# Reading an antibody interface on a DUF4258 protein

The surface covered by this antibody has two main parts: a glycine-rich loop near the target's N-terminus, and the face of the helix that follows, where leucines lie among charged side chains. A proline from a later loop sits alongside. The target is a DUF4258 domain-containing protein from Ectothiorhodospiraceae, and the sequence may represent just one domain of it.

Target sequence: MTKDGIGHPLGRGDATRLIHELARNADVTRIFSGHARQRMVERQVHADWVDQVLREGHVDQVRQENGSWRYRVVHVDPWGRTAVVTAIPDPLHLVIVTVTRSE

Starting antibody Fv: VH: QVQLVESGGGVVQPGRSLRLSCAASGFTSSNGTMHWVRQAPGKGLEWVAVILYDGELKYYTDSVKGRFTISRDNSKNTLYLQMNTLRAEDTAVYYCARPYDSDKDDTYLGLDVWGKGTTVTVSS VL: DIQMTQSPSSLSASVGDRVTITCRASQSVFFFLNWYQQKPGKAPKLLIYAASTLQSGVPSRFSGSGSGTDFTLTISSLQPEDFATYYCQQNFMYPRTFGGGTKVEIK

Backbone model:
């Protein structure tokens, strides 16, 4: 029997709303990829900015890479624009695939 | 002005095959997801299958997996359901359905465009 | 698979009554919950999507509420054209699943 999962892809609006809910849920584990952690160090992206993006940003891009659907969440603050690429493998995990920042 | 029209239903013996078609017209985009939903006589609705706009991703309810194949031909705006090894419990009205508008690809919606259905009867 | 349990399975109501139908999911579907109306011999008609968003062209007497596992469809003042069967459906996970339906009858 094939076990199916979350009905990816989500539309940008639905993905935005779901990610906001996941970011506010204490039972959801955030998983930072090695690439994301490296980019945060290189670009001096603070963890508070990533949290703000997940809670208050909006999805502006939905892409499939390597059989996985990715949702890019964007937030603008007074110092710049932060983008966080996410994946949602199941309702209890939010994967941070990469982070970019521009000022 | 949007329309879905199913065809290919009929009466068949158990173990036989049928191919259903669903012709789509009037949509501004041919790339929406498309679904089959069935309803046995006197029963509720049962979701059967979906094909995504890329034509590669397909999902099925467990009772039809391995027997039914969903496919689409975007050049003809037509959805198909190949139903092999039919059983009495496959007897139903089969509907095709999809979201109305490609502008709503940014927000996944329920199935707001439905055909009138085509009847499949599997009996000895 | 996510089971959708709908109650009641049927009800009798008079024109003008407030009608409430409930739907419970076996696990969270967040806001990914739709409501459909079906009249005999007709295809289903989408009423509400995303738990509470009214589909275009649907009268404002219909409303949806809830999130997670518990959802409600309300008809604030039942009209003669509202006698039908109502289905909830989750569209969070595959396979998509419908509730068993609620038949609303005149009485």
């Amino acid at each position: 029997m094939t076990k199916d999962g979350i009905g990816h892809p989500l539309g940008r609006g639905d993905a935005t709303r779901l990610i906001h809910e996941l970011a506010r849920n204490a039972d959801v584990t955030r998983i930072f990829s090695g690439h994301a952690r490296q980019r945060m160090v290189e670009r001096q992206v603070h963890a508070d900015w990533v949290d703000q993006v997940l809670r208050e940003g909006h999805v502006d891009q939905v892409r499939q890479e390597n059989g996985s659907w990715r949702y890019r969440v964007v937030h603008v603050d007074p110092w710049g624009r932060t983008a966080v690429v996410t994946a949602i493998p199941d309702p209890l995990h939010l994967v941070i695939v990469t982070v970019t920042r521009s000022e | 002005q949007v329309q879905l029209v199913e065809s290919g239903g009929g009466v068949v013996q158990p173990g036989r095959s049928l191919r259903l078609s669903c012709a789509a017209s009037g949509f501004t985009s041919s790339n929406g997801t498309m679904h089959w939903v069935r309803q046995a006589p006197g029963k509720g609705l049962e979701w059967v299958a979906v094909i995504l706009y890329d034509g590669e991703l397909k999902y099925y309810t467990d009772s039809v997996k391995g027997r039914f194949t969903i496919s689409r031909d975007n050049s003809k705006n037509t959805l198909y359901l190949q139903m092999n090894t039919l059983r009495a419990e496959d007897t139903a009205v089969y509907y095709c359905a999809r979201p109305y508008d490609s502008d709503k690809d940014d927000t996944y919606l329920g199935l707001d465009v439905w055909g009138k259905g085509t009847t499949v009867t599997v009996s000895s | 698979d996510i089971q959708m349990t709908q109650s009641p399975s049927s009800l009798s109501a008079s024109v003008g009554d407030r009608v409430t139908i409930t739907c419970r999911a076996s696990q969270s579907v967040f806001f990914f919950l739709n409501w459909y109306q079906q009249k005999p011999g007709k295809a289903p008609k989408l009423l509400i999507y995303a738990a509470s968003t009214l589909q275009s062209g649907v009268p404002s007497r219909f409303s949806g509420s809830g999130s997670g596992t518990d959802f409600t469809l309300t008809i604030s003042s039942l009209q003669p054209e509202d006698f039908a069967t109502y289905y909830c459906q989750q569209n969070f996970m595959y396979p998509r699943t419908f509730g068993g339906g609620t038949k609303v009858e005149i009485k």

Residues are numbered sequentially along each chain, without a standard antibody scheme. All structures and changes in binding described here come from computation, and none from measurement.

At the start, light-chain F30, F31 and F32 in CDR-L1 lie mainly against the target helix. Light-chain F92, M93 and Y94 in CDR-L3 follow the target loop at G5, I6 and G7, while heavy-chain D106 and T107 in CDR-H3 meet target R12 to D14. Each round modifies the current lead, the best design so far, and is compared with it.

## Round 1: light-chain F92->V

Light-chain F92->V decreases predicted affinity sharply. The phenylalanine rests against target I6, L18 and P91, and forms a backbone hydrogen bond with G7. The valine variant cannot be placed reliably on the target. Valine is short and branches next to the backbone, so it may fail to reach into this hydrophobic patch.

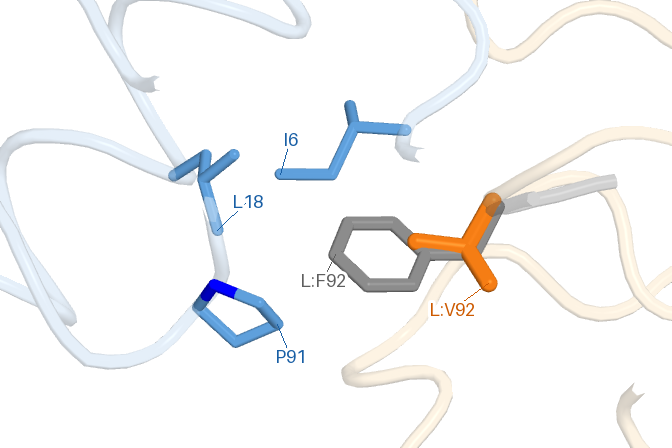
Light-chain F92->V laid onto the earlier pose near target I6, L18 and P91, with the old side chain gray, the new one orange and target residues blue. Here and below, any dashes link polar atoms that lie close in one sampled model; the discussion ignores those that don't recur across predictions.

## Round 2: light-chain Y94->I

With light-chain Y94->I, predicted affinity increases, and the variant becomes the current lead. Both residues lie against target G7 and make a backbone hydrogen bond with G5. What is new is a hydrogen bond from heavy-chain Y59 to the backbone of target H8. A more compact hydrophobic side chain may let the loop settle better, though the unchanged local contacts do not establish this.

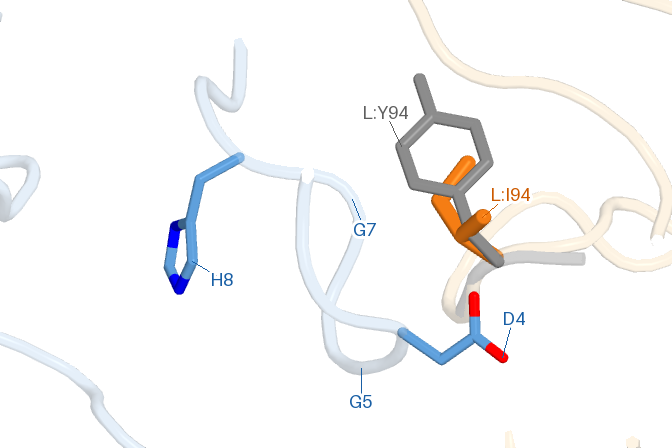
Light-chain Y94->I beside target D4, G5, G7 and H8.

## Round 3: light-chain N91->R

Light-chain N91->R leaves predicted affinity about the same and is not kept. The asparagine has no persistent contact with the target, whereas arginine forms a salt bridge with D14. The cost of stripping water from the charges may cancel what their pairing gains.

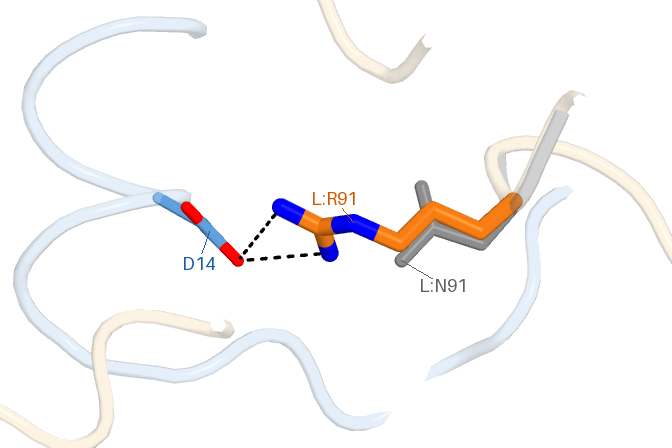
Light-chain N91->R with target D14.

## Round 4: light-chain F30->W/F31->S

Combining light-chain F30->W/F31->S brings a large decrease in predicted affinity. In the current lead, F30 covers target L18, L22 and P91, and F31 lies across D14, R17, L18 and E21. The variant has no dependable binding geometry. Tryptophan may crowd its site, and serine removes much nonpolar surface, but their effects cannot be separated here.

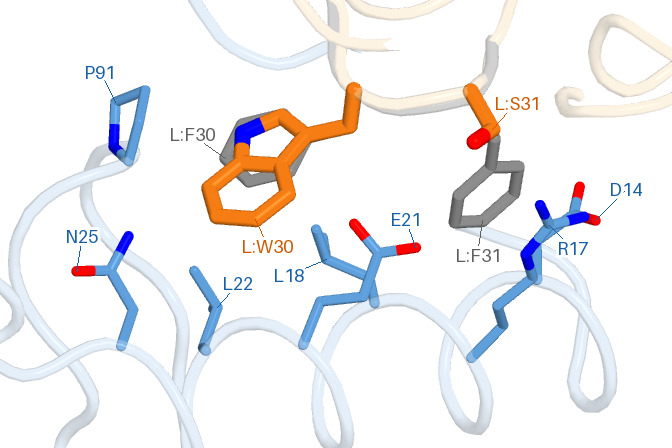
Light-chain F30->W/F31->S laid onto the earlier pose near target D14, R17, L18, E21, L22 and P91.

## Round 5: light-chain F92->Y

Predicted affinity decreases steeply with light-chain F92->Y. Tyrosine adds only a hydroxyl to the ring that contacts target I6, L18 and P91, yet the modelled complex becomes uncertain. This nonpolar site plausibly lacks either room or a hydrogen-bond partner for that group.

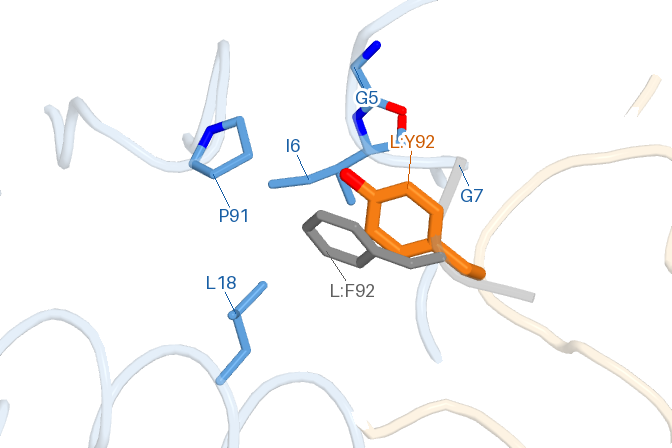
Light-chain F92->Y among target G5, I6, G7, L18 and P91.

## Round 6: light-chain I94->S

Light-chain I94->S causes a large decrease in predicted affinity. Serine could in principle keep the backbone hydrogen bond to target G5, but no trustworthy arrangement emerges. Tyrosine and isoleucine both cover target G7, which suggests that nonpolar bulk is needed against this glycine.

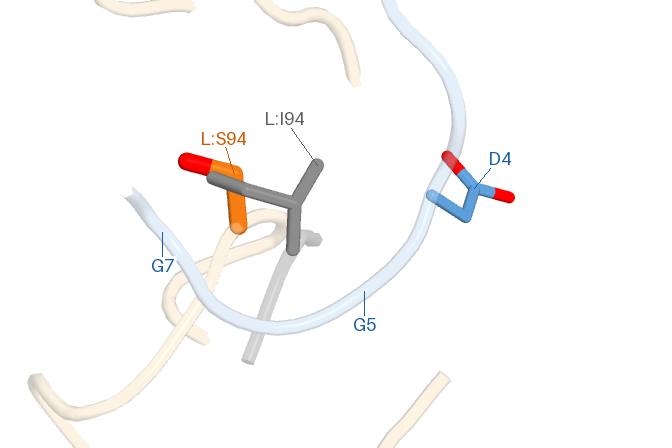
Light-chain I94->S laid onto the earlier pose near target D4, G5 and G7.

## Round 7: heavy-chain Y108->S

Heavy-chain Y108->S increases predicted affinity and joins light-chain I94 in the current lead. The tyrosine in CDR-H3 makes no lasting target contact, while the serine hydrogen-bonds through its backbone to target D14. Heavy-chain D105 also gains a backbone hydrogen bond with target G11, although light-chain F31 loses contact with target E21. Removing the ring may allow the CDR-H3 backbone to approach more closely.

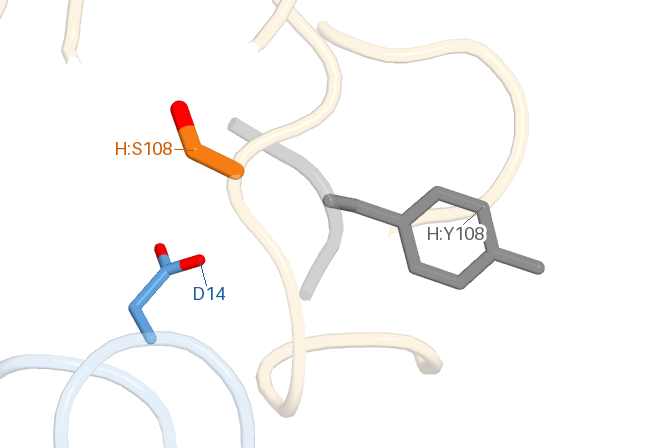
Heavy-chain Y108->S with target D14.

## Round 8: light-chain F32->D

After light-chain F32->D, predicted affinity decreases greatly. The phenylalanine sits against target L10 and D14, and the variant has no well-defined placement. Aspartate probably both uncovers the leucine and brings a negative charge close to another.

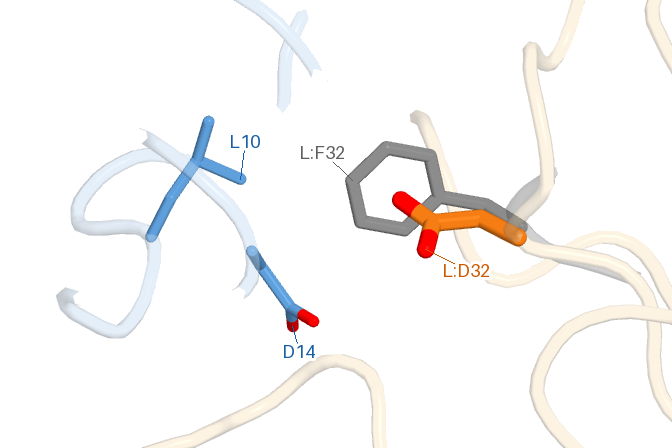
Light-chain F32->D laid onto the earlier pose near target L10 and D14.

## Round 9: light-chain F30->L

Light-chain F30->L also gives a large decrease in predicted affinity. The ring spans target L18, E21, L22 and P91, and with leucine the complex cannot be modelled with confidence. Hydrophobicity alone is apparently insufficient, so shape probably matters too.

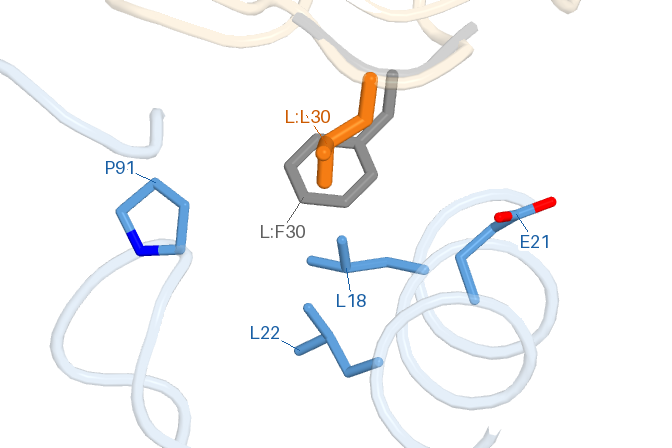
Light-chain F30->L near target L18, E21, L22 and P91.

## Round 10: heavy-chain Y59->T/light-chain F30->Y

Predicted affinity decreases for heavy-chain Y59->T/light-chain F30->Y. Threonine, in CDR-H2, loses the hydrogen bond to the backbone of target H8. The new light-chain tyrosine keeps target L18 and L22 and hydrogen-bonds to the backbone of P91, but no longer packs against that proline or E21. Light-chain F31 regains target E21. Either substitution, or both, could account for the decrease.

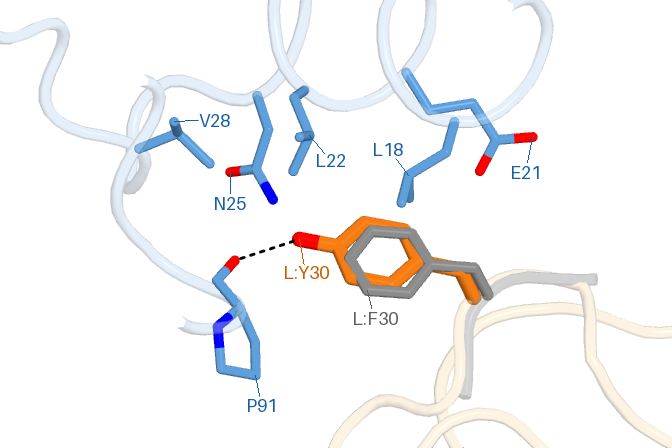
Light-chain F30->Y near target L18, E21, L22 and P91.

## Round 11: light-chain F92->L

Light-chain F92->L makes little difference to predicted affinity, so the current lead keeps F92. Leucine retains target I6 and the backbone bond with G7, but gives up L18 and P91. Meanwhile, heavy-chain Y59 comes against target G7, and heavy-chain D105 adds a backbone bond with target R12, possibly compensating. Taken with valine and tyrosine, this suggests a need for a fully nonpolar side chain with enough reach, aromatic or not.

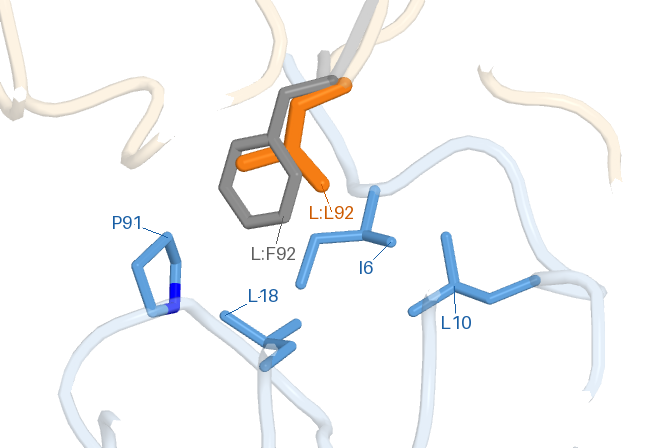
Light-chain F92->L with target I6, L10, L18 and P91.

## Round 12: heavy-chain S108->R/light-chain F31->H

Heavy-chain S108->R/light-chain F31->H decreases predicted affinity sharply. Beforehand, the serine backbone bonds to target D14, and the phenylalanine covers D14, R17 and L18. Afterwards, the antibody's position is unresolved. Arginine restores bulk to CDR-H3 and histidine puts a more polar ring on the helix, but neither is tested alone.

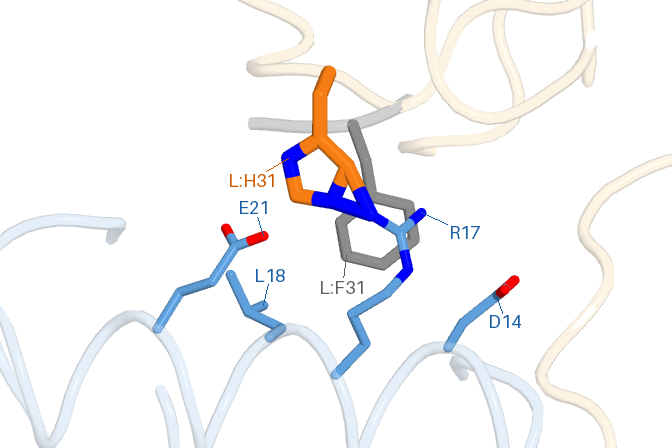
Light-chain F31->H near target D14, R17, L18 and E21.

## Round 13: heavy-chain D106->N

Predicted affinity is essentially unchanged by heavy-chain D106->N, which is not carried forward. The aspartate forms a salt bridge with target R12 in the starting design, but in the current lead it only grazes G11 to D14. Asparagine likewise brushes G11 and D14, and heavy-chain D105 loses its backbone bond with target G11. The charge seems to matter little in this arrangement.

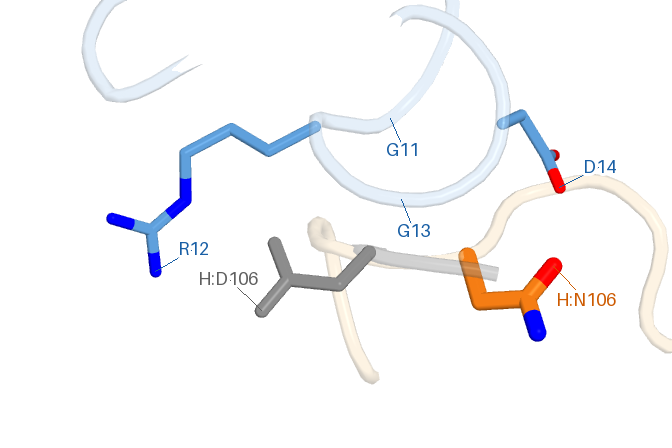
Heavy-chain D106->N beside target G11, R12, G13 and D14.

## Round 14: light-chain F31->D

Light-chain F31->D produces a large decrease in predicted affinity. The ring's contacts with target D14, R17 and L18 give way to a complex too uncertain to interpret. Aspartate might pair with R17, but would also lie near acidic D14 and E21 and leave L18 less covered. A need for nonpolar cover would fit the serine and histidine variants too, although those carry additional substitutions.

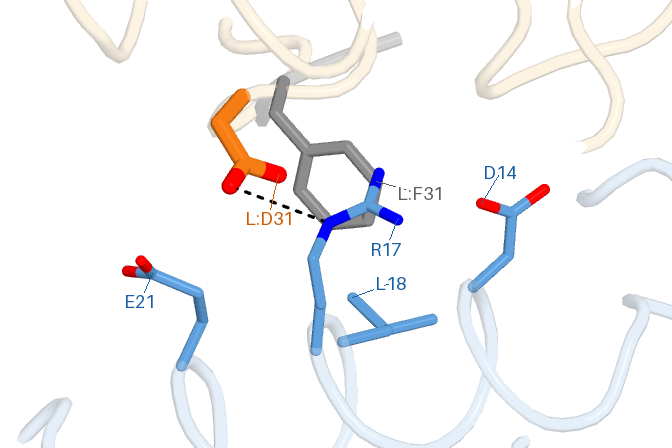
Light-chain F31->D near target D14, R17, L18 and E21.

## Round 15: heavy-chain Y59->S

With heavy-chain Y59->S, predicted affinity holds roughly steady, and the current lead stands. Serine loses the hydrogen bond to target H8 and only skims T2 and K3. The heavy-chain D105 and S108 bonds to target G11 and D14 also disappear, while light-chain I94 gains contact with target D4. These bonds therefore look dispensable. That points toward light-chain F30->Y as the cause in round 10, without proving it, since serine is not threonine.

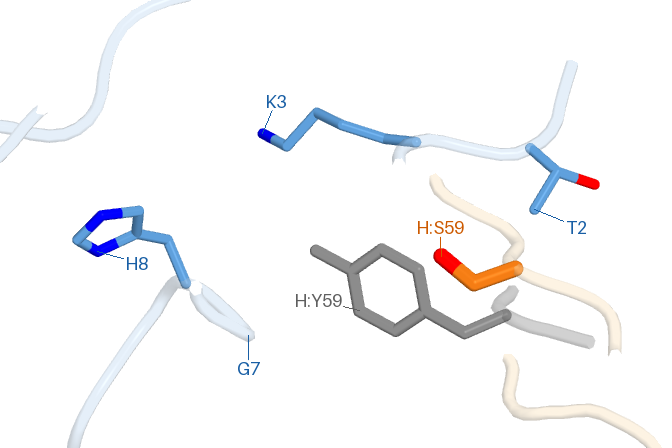
Heavy-chain Y59->S with target T2, K3, G7 and H8.

## Round 16: light-chain F30->P

Light-chain F30->P decreases predicted affinity. Proline keeps target L18 but no longer reaches E21, L22 or P91. Light-chain F31 picks up target E21, and heavy-chain D105 loses its bond with target G11. Reduced coverage is a plausible cause, though the contacts do not explain why proline fares better than leucine.

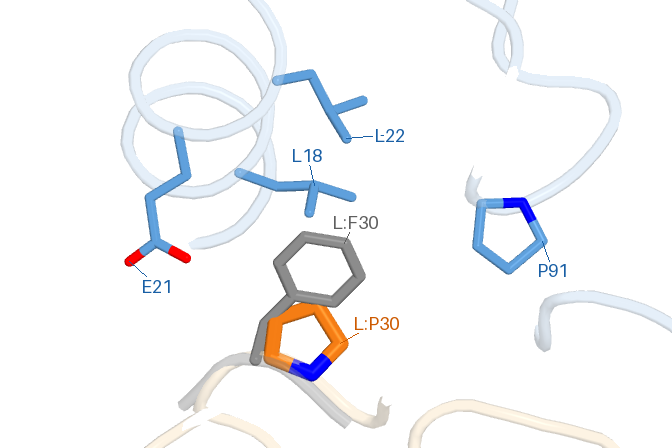
Light-chain F30->P near target L18, E21, L22 and P91.

## Round 17: heavy-chain T107->L/light-chain M93->F

Heavy-chain T107->L/light-chain M93->F increases predicted affinity, and both are kept. The threonine hardly meets target D14, whereas leucine lies along G7, H8 and P9 and forms a backbone hydrogen bond with P9. Phenylalanine keeps methionine's contacts with target G5 and I6 and extends to D4 and P91.

Nearby, heavy-chain D106 now packs against and hydrogen-bonds to target G11, and heavy-chain S108 meets target L10. The backbone bonds from heavy-chain D105 and S108 are lost, as is the contact between light-chain F92 and target P91. Broader nonpolar coverage of the loop may explain the gain, but neither substitution can be credited alone.

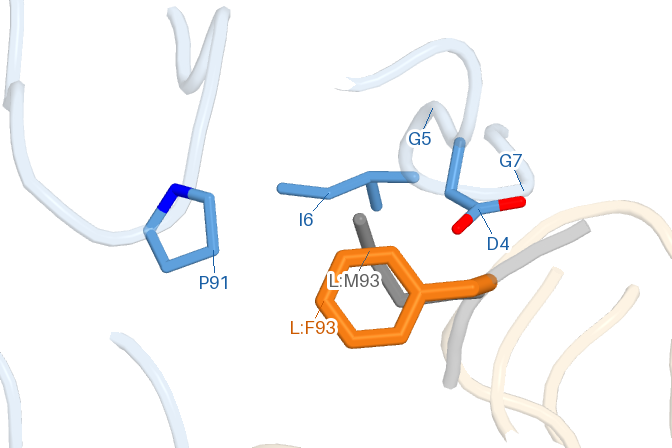
Light-chain M93->F with target D4, G5, I6, G7 and P91.

## The resulting design

The best design overall carries heavy-chain T107->L/Y108->S and light-chain M93->F/Y94->I. Its predicted affinity is far higher than that of the start, and its interface is modelled with confidence.

Final antibody Fv: VH: QVQLVESGGGVVQPGRSLRLSCAASGFTSSNGTMHWVRQAPGKGLEWVAVILYDGELKYYTDSVKGRFTISRDNSKNTLYLQMNTLRAEDTAVYYCARPYDSDKDDLSLGLDVWGKGTTVTVSS VL: DIQMTQSPSSLSASVGDRVTITCRASQSVFFFLNWYQQKPGKAPKLLIYAASTLQSGVPSRFSGSGSGTDFTLTISSLQPEDFATYYCQQNFFIPRTFGGGTKVEIK

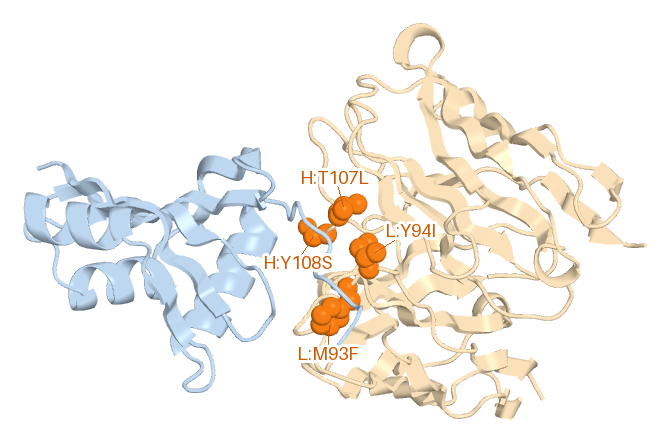
The final complex, with the target pale blue, the antibody pale orange and side chains that differ from the start shown as orange spheres.

## What this target wants from a binder

On the helix, the predictions favor phenylalanine at light-chain positions 30, 31 and 32, together covering target L18 and its neighbors L10, D14, R17, E21, L22 and P91. Even a helix rich in charges appears to prefer these nonpolar rings.

Along the loop, they favor backbone hydrogen bonds with hydrophobic side chains alongside: phenylalanine or leucine at light-chain 92 against target I6, and isoleucine at light-chain 94 against target G7. Light-chain F93 and heavy-chain L107 are favored as a pair. Small, polar serine suits heavy-chain 108, where it finally hydrogen-bonds to target G11 and D14.

The predictions argue against aspartate at light-chain 31 or 32, leucine or proline at 30, valine or tyrosine at 92, and serine at 94. An added salt bridge to target D14 brings no evident benefit, and the side chains at heavy-chain 59 and 106 tolerate some change. Above all, the predictions favor well-fitted nonpolar cover over target I6, L18 and P91, with backbone pairing along the adjoining loop.